The target is a SPOR domain-containing protein from unclassified Flavobacteriales, and the sequence shown may be one domain of it. SPOR domains are best known for binding the peptidoglycan of bacterial cell walls. The binder is a nanobody, a single antibody domain that grips its target mainly through three loops, CDR1, CDR2 and CDR3. Every structure and every outcome here is computed, read from modelled complexes; nothing has been measured.

Target sequence: MRLIIISSVLLFNFLAISQENHTYVYYHNQRIDTLISQYQVLRKNEKISVFRILLSSNESPEKIQKIKKNYLNYYPLEIVEEIFEPPYFKAVTGAYLDKKNADKKKEEIKKKFKSCFVFQEDISIETFKQHHD

Starting nanobody: EVQLLESGGGLVQPGGSLRLSCAASGRIYSIYNMAWFRQAPGKERELVSEIFSGGNTDYADSVKGRFTISRDNSKNTLYLQMNSLKPEDTAVYYCNAKVQTEGGLGDYWGQGTLVTVSS

Co-folded model of the target and the binder:
């Protein structure tokens, strides 16, 4: 039943409650946070590959901060990361294990943010948790 | 200016193979993703396969196991190895690249290369 832990970490199906997944029918935050924290202690250099949405990239950090603020007005419970990859500042949101979910979100966002891309990145477990707590 | 140039299309019998190439040129700071799309007559353009900068790949269900996407980073060239070709694979195949340029984020398309699978 440990295979289901990974499926349940995708968090689309946490209903609580049935023990078919034995490793866990988990409420979203407590179980995943515990497993991730233990994993981080043992594997702090490891990364997880995710699909993300690039909202904007610009040499001006002020323009990136404006895009971040505007995005959070529409999606106030989400997280936007500002990433500096010289000479560009980037506004990045989301951390999806499944490309289809990233694509679905991107099509929704594209109605307001015309230039967004789905891309793939390796991120820390801690960053992954932030997008799923 | 970024340009994508496809090649390798042609006429092939069912069960045959073709290898498409797409050469990317111009001032590219980084590539987020490259992809192959196709458009059959009277149909909408559809994603065939894509490869992300980290090397991960994705395939349309209709081509899994028959097509292989790959990229040569030293040449900025995208490939599509197409095996076990079927008549329903007949389409114009387009190269796509999502890139960072000095002018900003860019989404570039090639002119297309025709693939015809016919007995």
């Amino acid at each position: 039943m440990r295979l289901i832990i990974i499926s349940s970490v995708l968090l689309f199906n946490f209903l609580a409650i049935s023990q078919e997944n034995h490793t866990y029918v988990y409420y979203h935050n407590q179980r995943i946070d515990t497993l991730i924290s233990q994993y981080q202690v043992l594997r702090k250099n490891e990364k997880i590959s995710v699909f993300r949405i690039l909202l904007s990239s610009n040499e001006s950090p002020e323009k990136i901060q404006k895009i971040k603020k505007n995005y959070l007005n529409y999606y106030p419970l989400e997280i936007v990361e500002e990433i500096f990859e010289p000479p560009y500042f980037k506004a990045v949101t989301g951390a999806y294990l499944d490309k289809k979910n990233a694509d679905k979100k991107k099509e929704e966002i594209k109605k307001k943010f015309k230039s967004c891309f789905v891309f793939q990145e390796d991120i820390s477990i801690e960053t992954f948790k932030q997008h799923h707590d | 200016e970024v340009q994508l140039l496809e090649s390798g299309g042609g006429l092939v019998q069912p069960g045959g193979s073709l290898r498409l190439s797409c050469a990317a040129s111009g001032r590219i700071y980084s590539i987020y993703n490259m992809a192959w799309f196709r458009q059959a007559p009277g149909k909408e353009r559809e994603l065939v396969s894509e490869i992300f900068s980290g090397g991960n790949t994705d395939y349309a269900d209709s081509v899994k196991g028959r097509f292989t996407i790959s990229r040569d980073n030293s040449k900025n060239t995208l490939y599509l190895q197409m095996n076990s070709l079927k008549p329903e694979d007949t389409a114009v195949y387009y190269c796509n690249a999502k890139v960072q340029t000095e002018g900003g984020l860019g989404d570039y398309w090639g002119q297309g290369t025709l693939v015809t699978v016919s007995s």

Residues are numbered sequentially along each chain, not by an antibody scheme. The site on the target is largely a strand surface. Leu54, Phe117 and Phe119 give it a greasy, aromatic character, with Tyr88 and Pro87 to one side. Polar and charged groups surround these: Ser57, Gln120, Lys90 and, on a helix, Lys99. In the starting nanobody, CDR1 reaches Tyr88 and Lys90, CDR2 covers Lys99 and Gln120, and CDR3 lies along Phe117 and Ser57.

The starting nanobody is the first running best. What happens when it takes D58S in CDR2 and K98L in CDR3 together? Binder Asp58 makes only marginal contact with target Lys99, while binder Lys98 rests against target Phe117.

Prediction: the pair is strongly damaging, and the running best is unchanged. The modelled pose is too uncertain to show new contacts, so the cause stays open, and neither substitution can be singled out.

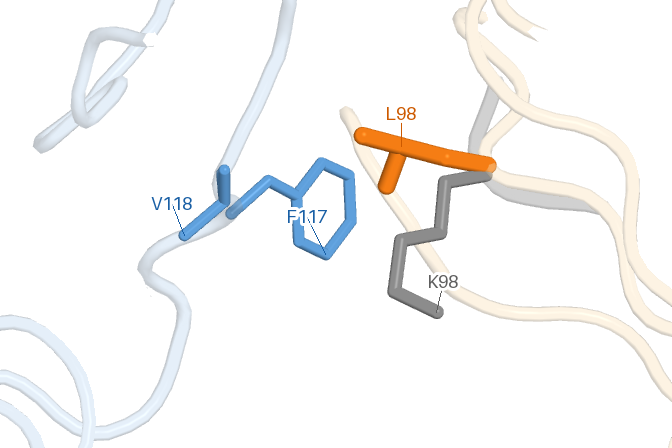
Close-up of K98L laid onto the earlier design's pose, with the old side chain in gray, the new one in orange and target residues Phe117 and Val118 in blue. The close-ups each come from a single predicted structure, whose polar contacts are dashed; some don't hold up in repeat predictions, and the text doesn't count them.

Does the shape of a greasy side chain matter in CDR3? The substitution is L105I, which keeps size and polarity nearly constant. Binder Leu105 touches target Leu54, Ser56, Ser57 and Phe117.

Prediction: computed binding goes down, and the running best stays. Ile105 keeps Leu54, Ser57 and Phe117 but loses Ser56. Elsewhere, binder Glu50 gives up its salt bridge with target Lys99 while binder Asp58 gains one. The branched side chain probably suits this spot less well than leucine does.

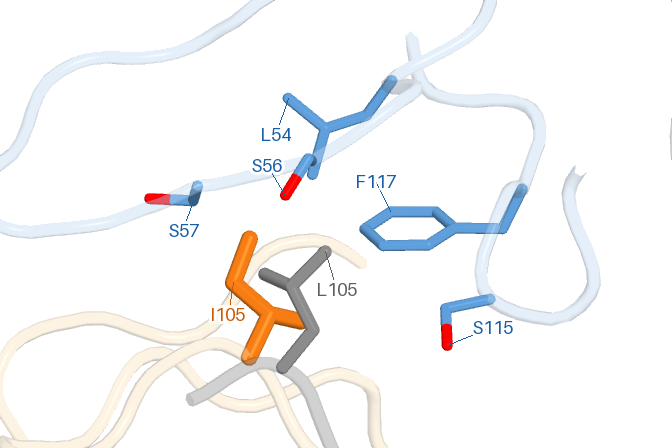
Close-up of L105I with target residues Leu54, Ser56, Ser57, Ser115 and Phe117.

What if a CDR1 tyrosine becomes a larger aromatic, through Y29W? Binder Tyr29 hydrogen-bonds to the backbone of target Pro86 and lies against Pro87 and Tyr88.

Prediction: the substitution is tolerated, with computed binding about level, so it is not carried forward. Trp29 keeps Pro87 and Tyr88 but drops the hydrogen bond, which suggests that this bond contributes little by itself.

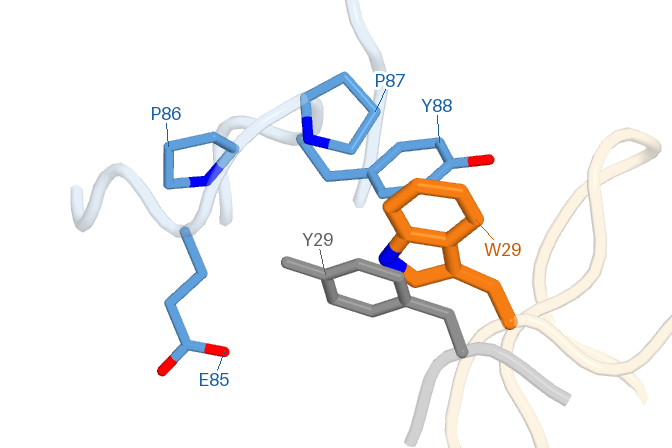
Close-up of Y29W with target residues Glu85, Pro86, Pro87 and Tyr88.

Must position 29 be aromatic at all? Y29N puts a small polar side chain there, again in place of the tyrosine that meets Pro86, Pro87 and Tyr88.

Prediction: this too is tolerated, and the running best does not change. Asn29 hydrogen-bonds to target Tyr88 and stays in contact with it, though Pro87 is lost. The new polar contact may make up for the lost aromatic surface.

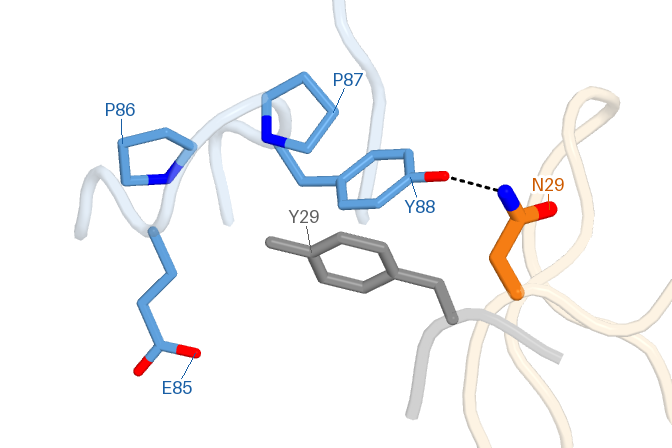
Close-up of Y29N with target residues Glu85, Pro86, Pro87 and Tyr88.

Now Y29F, which removes only the tyrosine's hydroxyl, is joined by T101L in CDR3. Binder Thr101 meets target Tyr88 through a hydrogen bond from its own backbone. How does the pair fare?

Prediction: damaging, so the running best stands. Phe29 touches only Tyr88, and Leu101 keeps the backbone hydrogen bond. Trp29 also lost the bond to Pro86 without harm, so that loss alone is an unlikely explanation. The contacts do not settle which substitution is responsible.

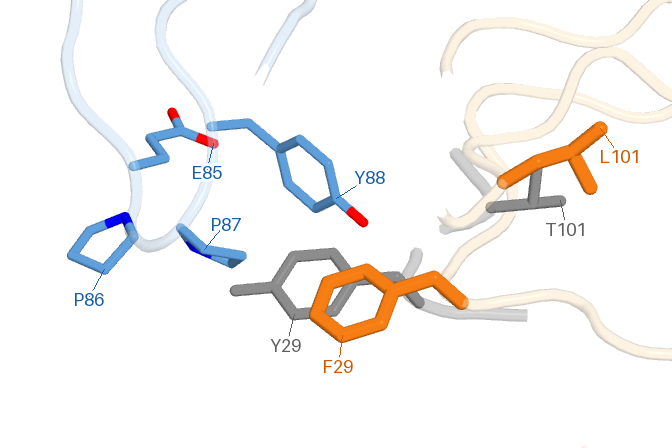
Close-up of Y29F and T101L with target residues Glu85, Pro86, Pro87 and Tyr88.

Can two greasy positions take modified aromatics? F52Y in CDR2 adds a hydroxyl to a residue touching target Phe51, Lys99, Phe119 and Gln120. L105F in CDR3 enlarges the residue set against Leu54, Ser56, Ser57 and Phe117.

Prediction: computed binding goes down sharply, and the design is dropped. No reliable new contacts can be read from the model. The bulkier Phe105 may fit poorly, but the two substitutions were not separated.

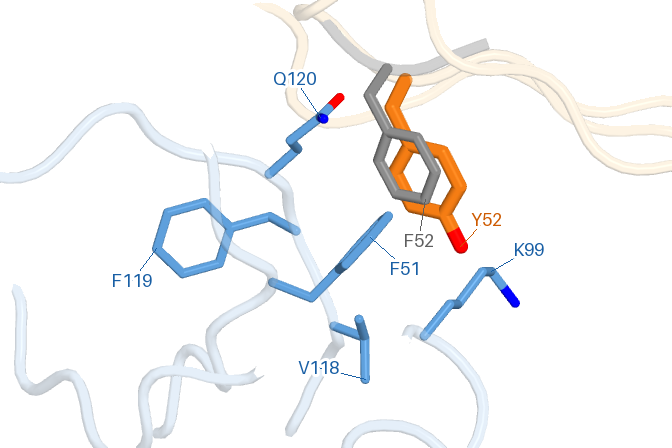
Close-up of F52Y with target residues Phe51, Lys99, Val118, Phe119 and Gln120.

Y29N returns, this time with Y32S beside it in CDR1. Binder Tyr32 touches target Leu54 and Phe119 and hydrogen-bonds to Lys90. What does the added substitution do?

Prediction: the pair is strongly damaging, and the running best is kept. The model does not settle on a trustworthy arrangement. Because Y29N alone was tolerated, the loss points to Y32S, at least alongside Asn29. Serine is probably too small to replace the aromatic surface facing Leu54 and Phe119.

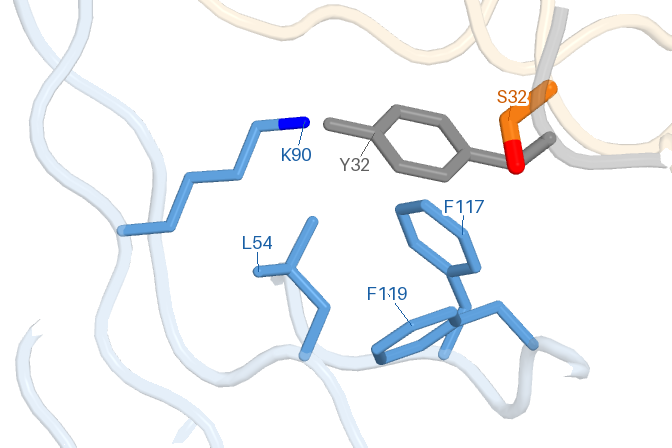
Close-up of Y32S with target residues Leu54, Lys90, Phe117 and Phe119.

Would more aromatic surface help? E50Y replaces a CDR2 glutamate that forms a salt bridge with target Lys99. Q100Y replaces a CDR3 glutamine that hydrogen-bonds to Ser57 and touches Tyr88.

Prediction: together they are strongly damaging, so neither is carried forward. The new contacts cannot be read with any certainty. Losing the negative charge opposite Lys99 may contribute, but the share of each substitution is unknown.

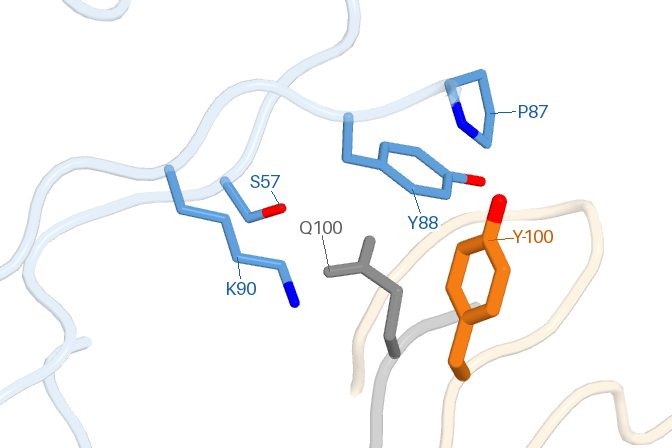
Close-up of Q100Y laid onto the earlier design's pose, with target residues Ser57, Pro87, Tyr88 and Lys90.

Binder Gly54, in CDR2, has no steady contact with the target. What does G54N offer by adding a polar side chain?

Prediction: the substitution is advantageous, and the design with Asn54 becomes the running best. Asn54 now touches target Gln120 and hydrogen-bonds to Asp122. A polar side chain seems well matched to these polar neighbors, where glycine had nothing to offer.

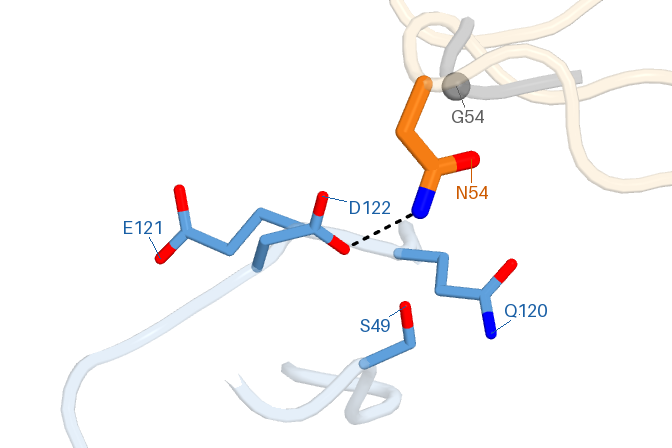
Close-up of G54N with target residues Ser49, Gln120, Glu121 and Asp122.

With Asn54 in place, S30R puts a positive charge in CDR1, where serine makes no steady contact. Does the charge pay off?

Prediction: it is tolerated but brings no clear change, so the running best remains the Asn54 design. Arg30 forms a salt bridge with target Glu85 but also sits near Lys90, which carries the same charge. Binder Tyr29 loses Pro87. Attraction and repulsion may roughly cancel.

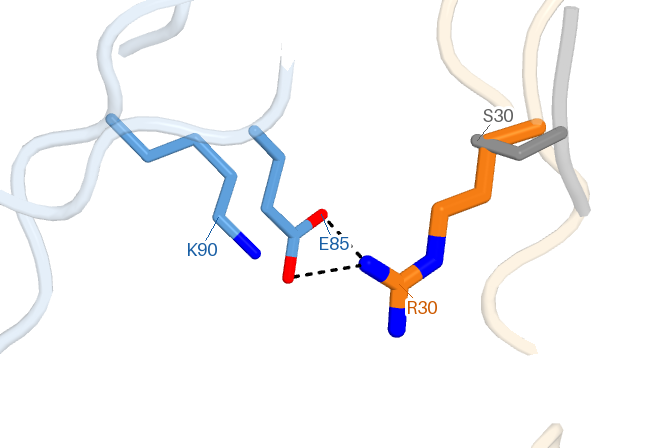
Close-up of S30R with target residues Glu85 and Lys90.

Could histidine stand in for the CDR1 tyrosine? Y32H is paired with N33S. In the running best, binder Tyr32 touches target Leu54, Lys90 and Phe119 and hydrogen-bonds to Lys90, while Asn33 makes slight contact with Val118.

Prediction: strongly damaging, and the pair is left behind. His32 keeps Leu54 and the hydrogen bond to Lys90 and meets Phe117, but loses Phe119; Ser33 has no steady contact. Histidine's smaller, more polar ring may be a poorer match here, though N33S could share the blame.

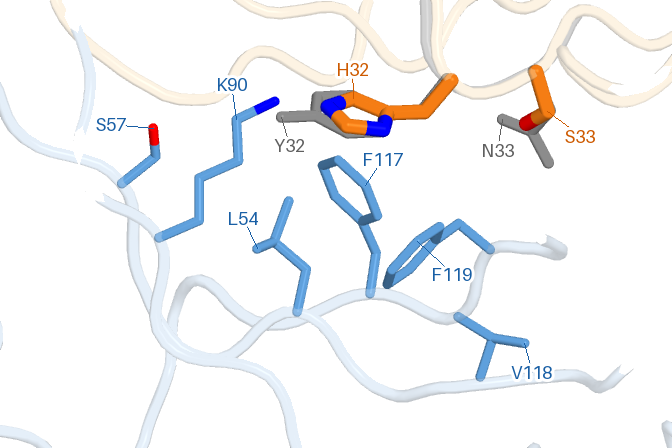
Close-up of Y32H and N33S with target residues Leu54, Ser57, Lys90, Phe117, Val118 and Phe119.

Binder Asp107, in CDR3, lies against target Phe117. Since that neighbor is greasy, does D107L improve the match?

Prediction: computed binding goes down, and aspartate stays in the running best. Leu107 has no steady contact with the target, and binder Asn56 loses a hydrogen bond to Ser49. A greasy side chain evidently does not guarantee a greasy contact, though why Phe117 is lost is not clear from the model.

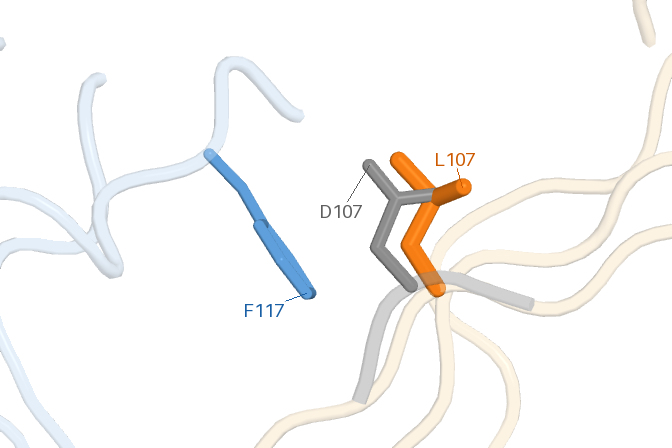
Close-up of D107L with target residue Phe117.

S30R comes back, now with S53R in CDR2. Binder Ser30 has no steady contact, and Ser53 only grazes target Gln120. What do two arginines do where one was neutral?

Prediction: the pair is advantageous and becomes the running best. Both arginines form salt bridges with Glu85, although Arg53 also lies near Lys90. Binder Asn33 gains a hydrogen bond to the backbone of Val118. In exchange, Tyr32 loses its hydrogen bond to Lys90, Phe52 loses Phe119, and Thr101 loses its backbone bond to Tyr88. Since S30R alone changed little, the gain depends on S53R, at least with Arg30 present; added attraction to Glu85 is a likely reason.

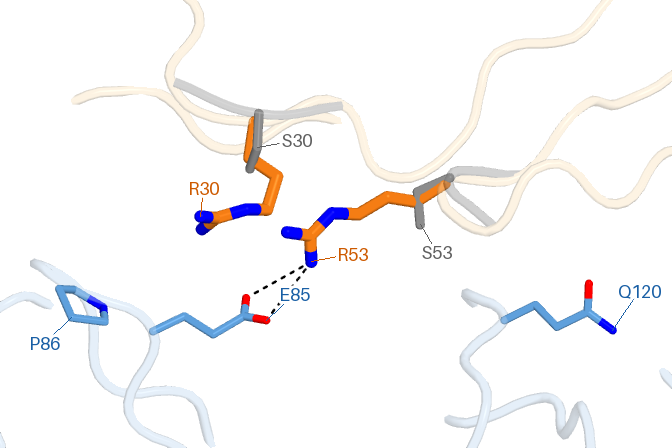
Close-up of S53R and S30R with target residues Glu85, Pro86 and Gln120.

In this new background, Y32N is combined with N56L. Binder Tyr32 touches target Leu54, Phe117 and Phe119; binder Asn56 hydrogen-bonds to Ser49 and Gln120. Can a polar and a greasy residue effectively trade places?

Prediction: strongly damaging, so the running best holds. The modelled interface is too unsure to yield contacts. Each change plausibly mismatches its surroundings, polar against greasy and greasy against polar, but their effects cannot be divided.

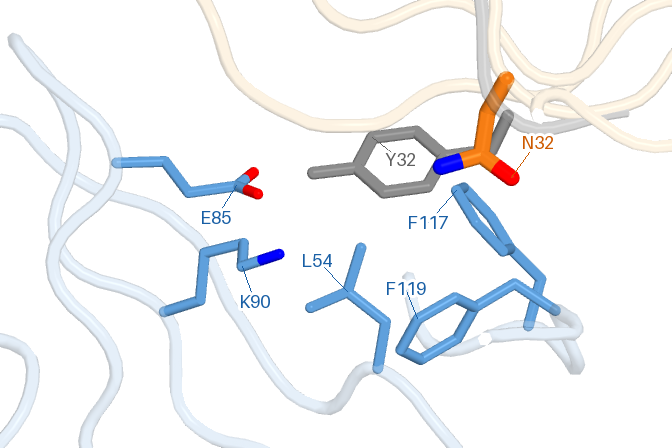
Close-up of Y32N laid onto the earlier design's pose, with target residues Leu54, Glu85, Lys90, Phe117 and Phe119.

Finally, R53Y exchanges the CDR2 arginine, with its Glu85 salt bridge and nearby Lys90, for an aromatic. Q100V exchanges the CDR3 glutamine, which hydrogen-bonds to Ser57 and touches Tyr88, for a small greasy residue. Is the trade worthwhile?

Prediction: the pair is advantageous and becomes the running best. Tyr53 hydrogen-bonds to Glu85 and reaches Phe119; Val100 keeps Ser57 and Tyr88 in contact without the hydrogen bond. Binder Tyr29 gains Glu59, while Glu50 loses its salt bridge with Lys99. Tyrosine may suit position 53 by serving both a polar and an aromatic neighbor, but the gain belongs to the pair.

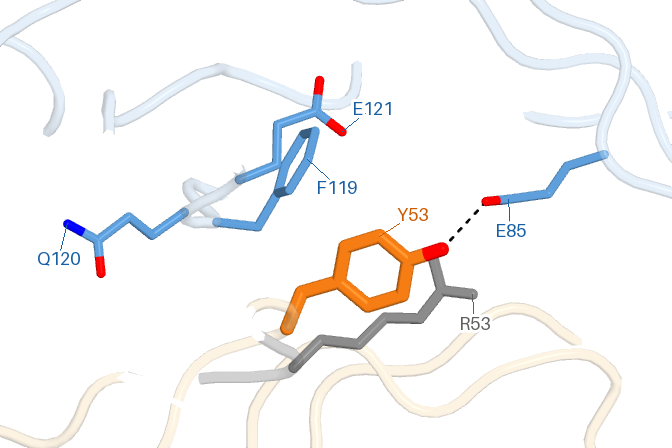
Close-up of R53Y with target residues Glu85, Phe119, Gln120 and Glu121.

This last design is the overall best, with a large computed gain over the start. It differs by S30R, S53Y, G54N and Q100V.

Final nanobody: EVQLLESGGGLVQPGGSLRLSCAASGRIYRIYNMAWFRQAPGKERELVSEIFYNGNTDYADSVKGRFTISRDNSKNTLYLQMNSLKPEDTAVYYCNAKVVTEGGLGDYWGQGTLVTVSS

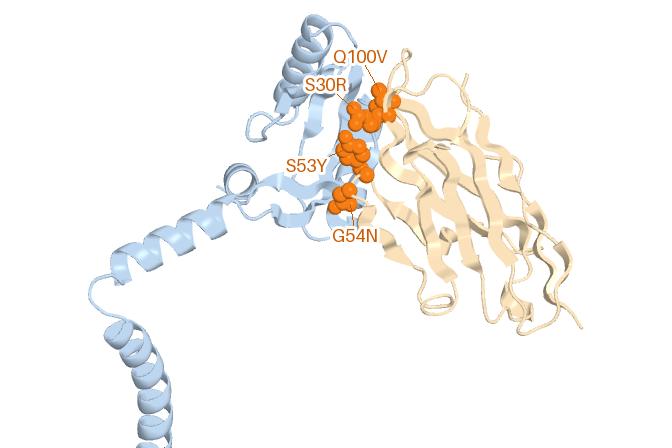
The whole final complex, with the target in pale blue, the binder in pale orange and the side chains that differ from the start as orange spheres.

What does this target want from a binder? The predictions favor a large aromatic at position 32, where tyrosine meets Leu54, Phe117 and Phe119 and also offers a hydroxyl to polar neighbors. Serine, histidine and asparagine all came with strong losses there, though only serine's is partly isolated. Position 105 favors leucine: isoleucine alone is damaging, and phenylalanine failed in a pair. Aspartate is favored over leucine at 107.

Around that greasy center, the predictions favor polar reach. Asparagine at 54 suits Gln120 and Asp122, and position 53 does well with a side chain that engages Glu85, first arginine, then tyrosine. Arginine at 30 is neutral alone but sits in the best design. Valine at 100 is promising but untested apart from Tyr53. Position 29 is forgiving, accepting tryptophan or asparagine.

What should be avoided is shrinking Tyr32, reshaping Leu105, or assuming that more grease always helps. Caution also applies at positions 50, 52, 56, 58 and 98, where every change came in a damaging pair, so their separate roles remain unresolved.